Side-chain swaps in a minibinder against CinA

The target was the damage-inducible protein CinA from Pseudoscardovia radai, possibly a single domain of it.

Target sequence: MTDSTIADSAASQCAKTQENAGCAPAAHDAPGSDAEARALATMQKECDELAARILEACRTRGLFVCASESLTGGLLADAFVRIPGASAVFLGSAVTYAIEAKAHILGVSSGLLEREGAVHPDVAKQMAVGAVAAYSVPASRDGRVIGLSTTGVAGPGPDGDKPEGLVYIGFAVPGPEGLHSEAERLDLSGTRAEIRRDTVLHVLRSLASRLAA

Starting binder sequence: GKEEIIEILKIQRDIARAKIEITEKIQKFAKKLYKKVEDELEEAEENGDDDEIKEKLKAIMEAIAQILVRLDLKLFKLENLADNITYEIEKLEA

Structure prediction before any mutation:
């Protein structure tokens, strides 16, 4: 049900982007294009700085990071992998894009997915916990793995009754009382690409903040 | 028939719930042990005890914390199994 709607929306958004690029009179005479390029470069710089801080903080503390991703489709993994030295800390990401893959690969409750769909705070929490379960190897990493997750509606348009830009990001963090999981709600706006990139930025900001405390 | 399948599923769910209960008891014990070792470390620090003693207590606390994470992952799997069985029973009863 959601797959056909998402695919149709993605094709429409892609065509719109190409149309705008093809209509520009001259590349260096398109003022909005320069402002958009600078904004994206600024965001990428912040993501790189946050990811580097996260990786260093984890390395110093003997911690590791893994993820499970839906709407971000690997962008969260790339945010870490693009930083030199990431392999000492970042273990990988499982892109569980199909709803059934969340259950099969990560162990997210099938009943929860059927009742609430994939875009829900408990799904984000379980995706993060499931990522920890999948990536806590070898045994020397037991109890030292942080799990991240992303699930949400990148658009264009809603996913059923879930509006465009509704995103949950999940965290599963080891501590003295076990594995603590939380989810944060985001209400994002913009293009499909902007929503996906902003999701990554918010994960990095929140994780960096959690590690600084 | 359908009634017998539901009964088997209910037994399987009862087994999962019993494992959850046992795991929670182990978790409660491990948390109490962590607290006890934490108190011993605080006393050792106040008394100026040997660095080797303090490092051993910290290592024990880390080991218990790793066990607590492992227990939470086990609970995650068991709780979702019980949930999935409940969902299957509901589908069969509809």
């Amino acid at each position: 049900m959601t797959d056909s709607t998402i695919a149709d929306s993605a094709a429409s958004q892609c065509a719109k982007t190409q149309e705008n690029a093809g209509c520009a009179p001259a590349a260096h005479d398109a003022p909005g294009s320069d402002a958009e390029a600078r904004a994206l470069a600024t965001m990428q710089k912040e993501c790189d700085e946050l990811a580097a801080r996260i990786l260093e903080a984890c390395r110093t503390r003997g911690l590791f990071v893994c993820a499970s991703e839906s709407l971000t489709g690997g962008l969260l993994a790339d945010a870490f992998v693009r930083i030199p030295g990431a392999s000492a800390v970042f273990l990988g990401s499982a892109v569980t894009y199909a709803i059934e893959a969340k259950a099969h690969i990560l162990g997210v409750s099938s009943g929860l997915l059927e009742r609430e769909g994939a875009v829900h705070p408990d799904v984000a929490k379980q995706m993060a916990v499931g990522a920890v379960a999948a990536y806590s190897v070898p045994a020397s990493r037991d109890g030292r793995v942080i799990g991240l997750s992303t699930t949400g509606v990148a658009g264009p348009g809603p996913d059923g009754d879930k509006p465009e830009g509704l995103v949950y990001i999940g965290f599963a963090v080891p501590g003295p009382e076990g594995l603590h999981s939380e989810a944060e709600r985001l209400d994002l706006s913009g293009t499909r690409a902007e929503i996906r990139r902003d999701t990554v930025l918010h994960v990095l900001r929140s994780l960096a903040s959690r590690l600084a405390a | 028939g359908k009634e017998e399948i539901i009964e088997i599923l209910k037994i399987q769910r009862d087994i999962a719930r019993a494992k959850i209960e046992i795991t929670e008891k182990i978790q409660k014990f491990a948390k109490k042990l962590y607290k006890k070792v934490e108190d011993e470390l605080e006393e050792a620090e106040e008394n100026g005890d040997d660095d080797e003693i303090k490092e051993k207590l910290k290592a024990i606390m880390e080991a218990i914390a790793q066990i607590l994470v492992r227990l939470d992952l086990k609970l995650f799997k068991l709780e979702n199994l019980a949930d999935n069985i409940t969902y299957e029973i509901e589908k069969l009863e509809a």

All structures and binding outcomes here were predicted by computer rather than measured.

Bottom line on the first candidate, Ala65Val: better predicted binding. On the binder's second helix, Ala65 had only grazed the target's Gly175 and Pro176. Valine rested against Gly175, suggesting that its extra methyl groups filled a small gap beside that loop. The binder's Lys31 also gained a salt bridge to target Glu177. This became the current lead.

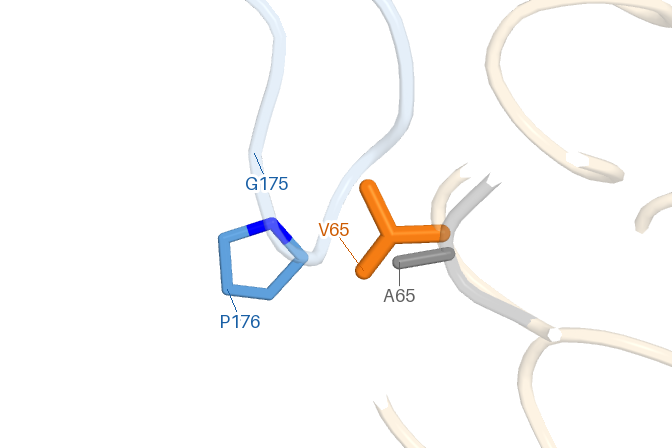
Ala65Val beside target Gly175 and Pro176, with the old side chain gray, the new one orange and target residues blue. Dashes in these pictures mark polar contacts in a single prediction; the description keeps to bonds found in a majority of the models.

Taken as a pair, Ile60Glu/Leu68Ile appeared binding-neutral in the model. Position 60 had no lasting target contact with either side chain, and isoleucine at 68 skimmed the target's Pro176 loop much as leucine had. A few hydrogen bonds appeared elsewhere, but the lead stayed unchanged.

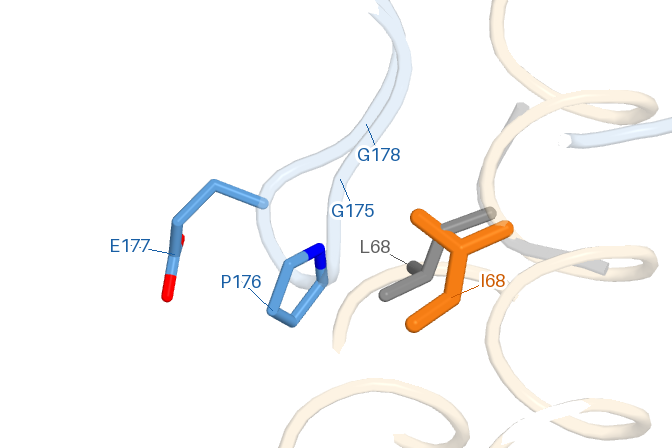
Leu68Ile near target Pro176, Glu177 and Gly178.

The Gln66Arg/Phe76Leu/Asp83Asn candidate was predicted to bind far more weakly than the current lead. Arg66 put positive charge near the target's Arg144. Phe76 had covered target Gly107, Gln126, Val129 and Gly130, while leucine missed the glycines. Asn83 gave up aspartate's salt bridge to target Arg115 and hydrogen bond to Ser109. Any of these could have contributed, and none was kept.

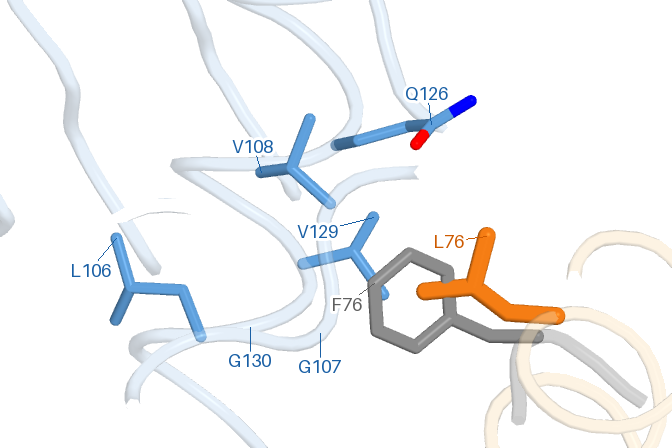
Phe76Leu with target Gly107, Gln126, Val129 and Gly130.

Bottom line on Arg70Glu/Asp83Ser: poorer predicted binding, so both were dropped. Arg70 had formed a salt bridge with target Asp142, where glutamate now set like charges together. Ser83 hardly reached target Ser109 and lacked the bridge to Arg115. Each swap removed a charge pair, so the cost could not be assigned to just one.

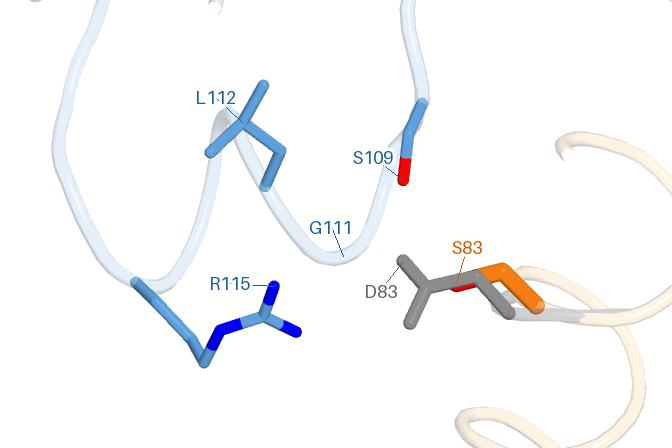
Asp83Ser near target Ser109 and Arg115.

Taken together, Leu68Ile/Asn84Asp appeared to favor binding in the model and became the current lead. Ile68 again made only glancing contact. Asp84 kept asparagine's hydrogen bonds to target Ser109 and the backbone of Ser110 and Gly111, and added one to the Ser110 side chain. These residues begin a target helix, where exposed backbone NH groups suit a carboxylate. Since Leu68Ile had been part of a neutral pair, Asp84 was the likelier cause, though it was never tested alone.

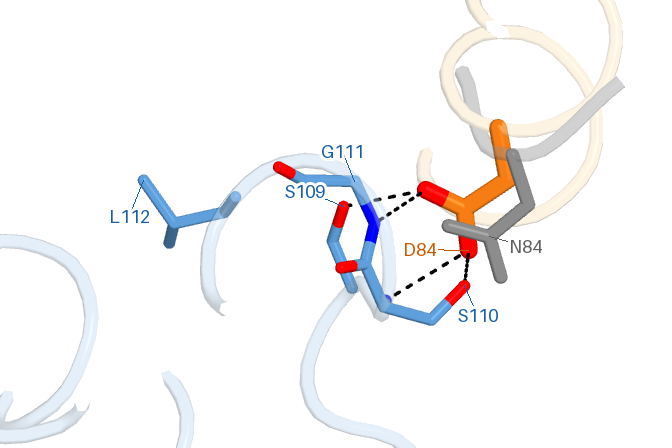
Asn84Asp at target Ser109, Ser110 and Gly111.

The Val65Ile/Lys77Arg/Asn80Tyr candidate was a weaker predicted binder than the current lead and was set aside. Ile65 kept valine's contacts, and Arg77 lost only a faint touch on target Ala133. Tyr80 leaned on target Gln126 but gave up asparagine's hydrogen bonds to that residue and the Gly107 backbone. The binder's Phe76 also lost much of its usual footing, perhaps crowded by the new ring.

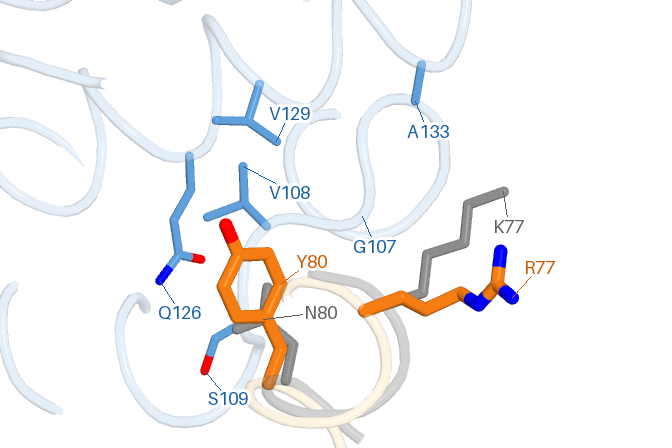
Asn80Tyr and Lys77Arg near target Gly107, Gln126 and Ala133.

Bottom line on Phe76Tyr/Tyr87Phe: poorer computed binding, and neither was kept. Tyr76 hydrogen-bonded to the target backbone at Leu106, Gly107, Val108 and Gln126, but no longer packed against Gly107. Phe87 retained tyrosine's contacts with target Gly111, Glu114 and Arg115, while the binder's Asp84 lost a bond to target Ser110. Possibly the new bonds failed to repay the cost of burying a hydroxyl.

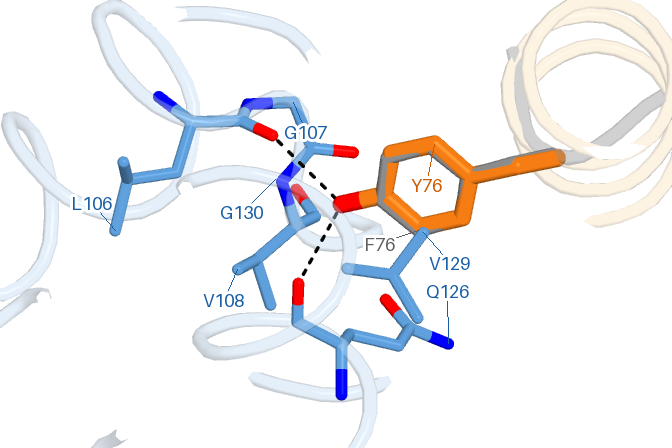
Phe76Tyr with target Leu106, Gly107, Val108 and Gln126.

Taken on its own, Ile68Phe appeared to strongly disfavor binding in the model and was discarded. Like isoleucine, the ring only brushed the target's Pro176 loop. However, the binder's Lys31, on the first helix, lost its salt bridge, hydrogen bond and packing with target Glu177. The added bulk probably disturbed that neighboring pairing.

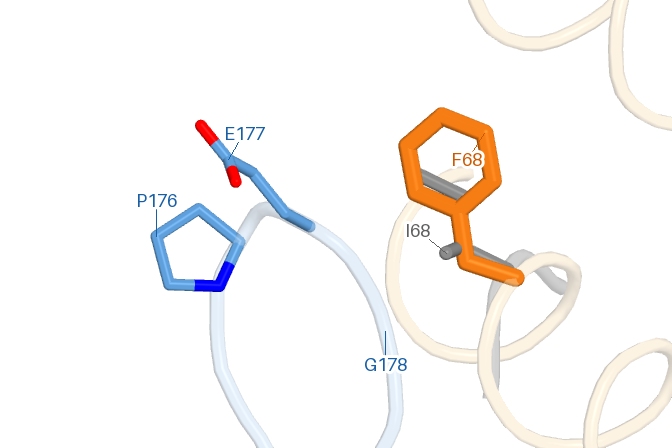
Ile68Phe beside target Pro176, Glu177 and Gly178.

The Phe76Met/Lys77Leu candidate was predicted to bind more weakly than the current lead, which stayed in place. Methionine held on to target Gln126 and Val129 but left Gly107 and Gly130. Leu77 picked up Gly107, apparently without making up the difference. Glycines leave backbone exposed, which a flat ring may cover better than a flexible chain.

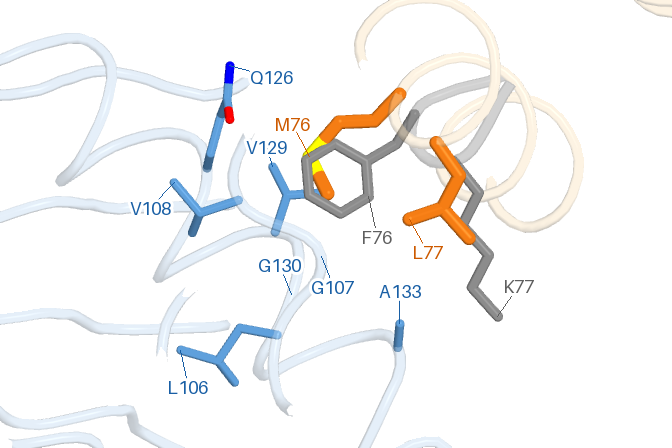
Phe76Met and Lys77Leu near target Gly107, Gln126, Val129 and Gly130.

Bottom line on Leu73Phe/Asn80Gln: poorer predicted binding, so neither went forward. Leu73 had nestled against target Val132, Ala133 and Leu179, and phenylalanine traded Leu179 for Ser136. The longer Gln80 still bonded to target Gln126 but lost the Gly107 backbone and Ser109. Either side chain may have been too large for its place.

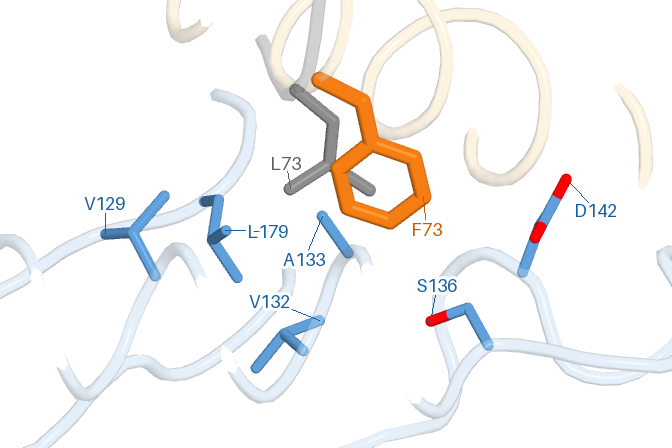
Leu73Phe among target Val132, Ala133, Ser136 and Leu179.

Taken as a pair, Val65Asn/Ile68Tyr appeared to disfavor binding in the model and was dropped. Polar Asn65 lost valine's snug contact with target Gly175 and Pro176. Tyr68 lay against target Glu177 and Gly178, but the binder's Lys31 lost its hydrogen bond and packing with Glu177, echoing the earlier ring at 68.

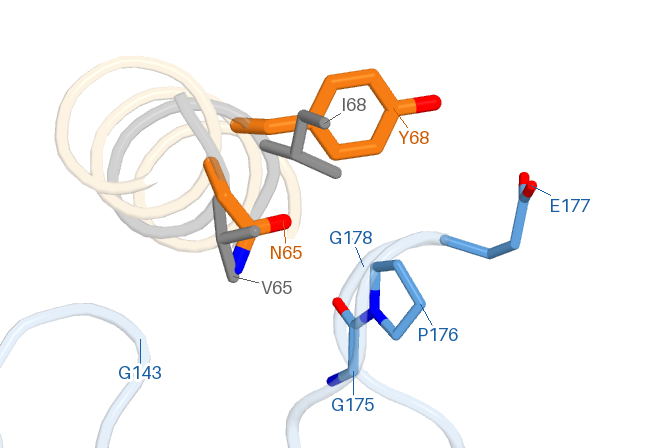
Val65Asn and Ile68Tyr along the target loop from Gly175 to Gly178.

The Lys56Ala candidate was about level with the current lead in predicted binding and was not adopted. Neither side chain engaged the target, which probably explains the indifference.

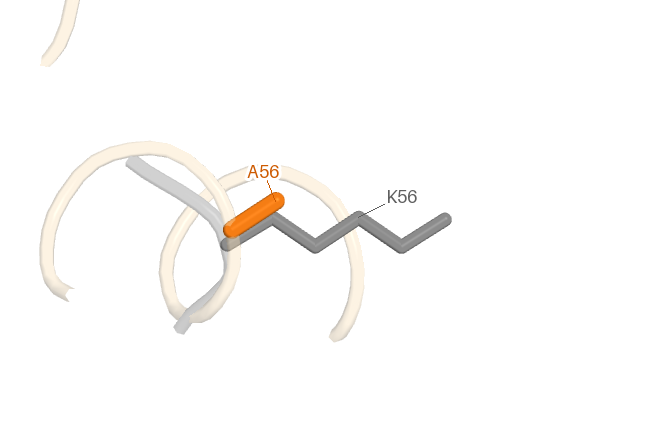
Lys56Ala, with no target residue near enough to draw.

Bottom line on Lys31Arg/Phe76Ile: poorer computed binding, leaving the lead unchanged. Arg31 preserved the salt bridge and hydrogen bond to target Glu177, though not the packing. Ile76 retained only target Val129 from the patch phenylalanine had covered, which looked like the greater loss.

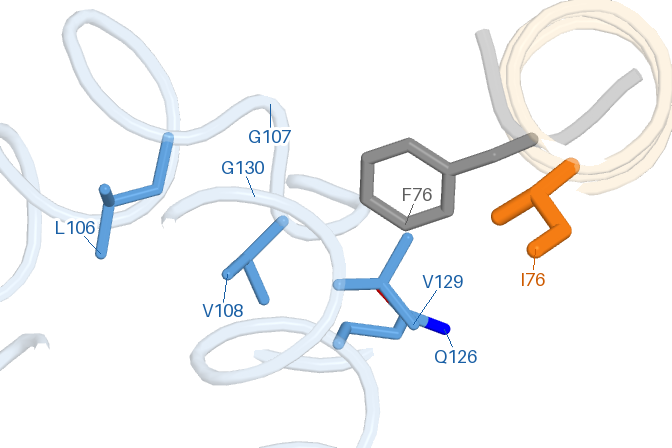
Phe76Ile with target Gly107, Gln126, Val129 and Gly130.

Taken on its own, Lys58Glu appeared binding-neutral in the model and was not kept. Position 58 made no persistent target contact before or after, so the reversed charge presumably had little to act on.

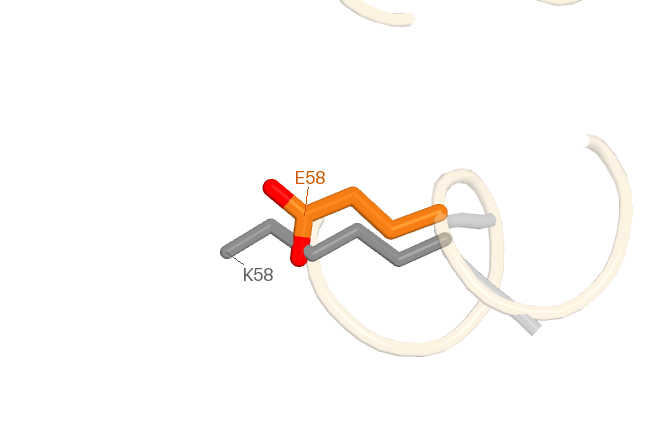
Lys58Glu, with no target residue close enough to show.

The Ile26Lys/Gln27Lys/Gln66Gly candidate was a stronger predicted binder than the current lead and replaced it. Position 26 remained out of contact. Lys27 reached from the first helix to hydrogen-bond with the backbone of target Glu177, while the binder's Lys31 lost its own such bond. Gly66 surrendered glutamine's bonds to the backbone of target Ser140 and Asp142. Added positive charge near Glu177 or relief of crowding at 66 might have helped, but the contacts did not settle it.

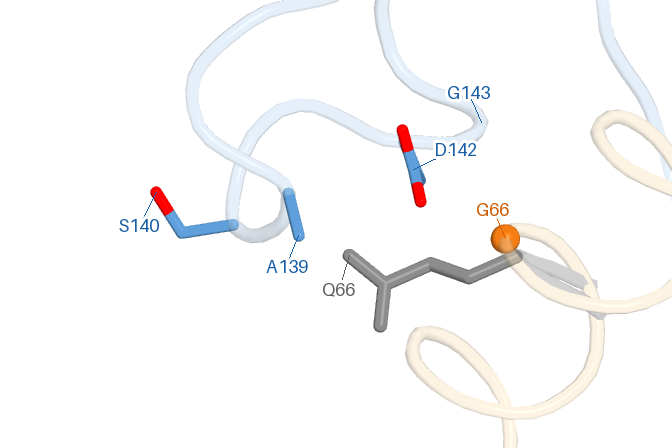
Gln66Gly near target Ser140, Asp142 and Gly143.

Bottom line on Val69Trp/Asn80Ser: much poorer predicted binding, and both were discarded. Val69 had sat among target Gly143, Pro174, Gly178 and Leu179. Tryptophan spread to Val132, Ser136, Asp142 and Val145 but left Pro174 and Gly178. Ser80 kept the bond to target Gly107 while losing Gln126 and Ser109. The wider contact at 69 may have reflected a ring that did not fit.

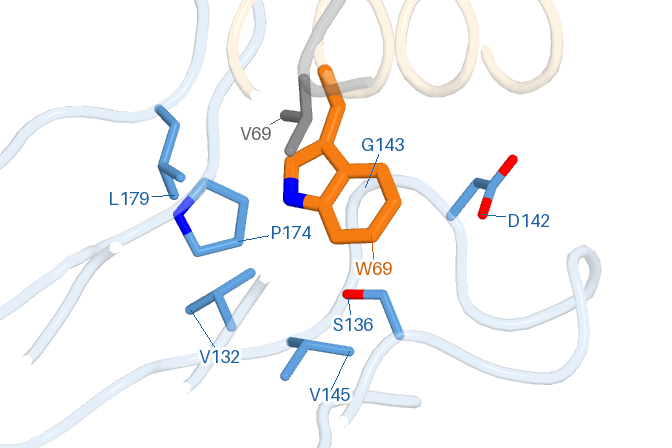
Val69Trp among target Val132, Gly143, Pro174 and Leu179.

Taken together, Phe76Leu/Lys91Trp appeared to strongly disfavor binding in the model, and neither was adopted. Leu76 touched only target Val129, again leaving the glycines uncovered. Trp91 gave up lysine's salt bridge to target Glu114 and found nothing in return. Both losses plausibly mattered.

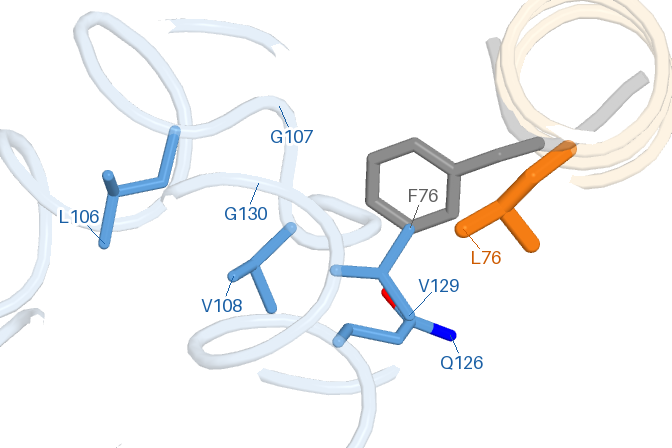
Phe76Leu with target Gly107, Gln126, Val129 and Gly130.

The best design overall carried Ile26Lys/Gln27Lys/Ala65Val/Gln66Gly/Leu68Ile/Asn84Asp. It was predicted to bind far better than the starting binder, with a confidently modelled interface.

Final binder sequence: GKEEIIEILKIQRDIARAKIEITEKKKKFAKKLYKKVEDELEEAEENGDDDEIKEKLKAIMEAIVGIIVRLDLKLFKLENLADDITYEIEKLEA

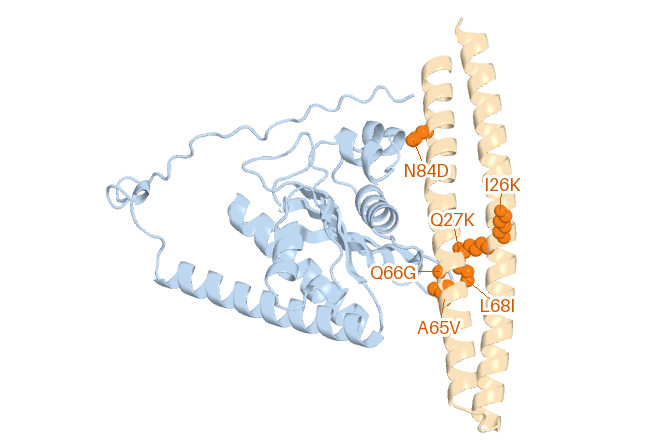
The final complex, with the target pale blue, the binder pale orange and side chains changed from the start as orange spheres.

The predictions favored a nonpolar stripe along the binder's second helix: Val65 against target Gly175 and Pro176, compact Val69 and Leu73 around target Leu179, and Phe76 across target Gly107, Gln126, Val129 and Gly130. Every candidate that replaced Phe76 fared worse, though each carried other swaps too. Binder Tyr34 and Tyr87 flanked the stripe, resting on target Pro176 and the Gly111 helix, respectively.

Around it, the models preferred short hydrogen-bonding side chains: Asp72 at the target's Leu179 backbone, Asn80 between target Gly107 and Gln126, and Asp84 at target Ser109 to Gly111. They also favored positive residues facing the target's acidic ones, with Lys27 and Lys31 at Glu177, Arg70 at Asp142 and Lys91 at Glu114.

The predictions argued most directly against an aromatic ring at binder position 68. With less certainty, they discouraged rings at 69, 73 and 80, removing Asp83, and placing like charges beside target Asp142 or Arg144. Swaps at binder positions 56, 58 and 60, which did not engage the target, made little predicted difference.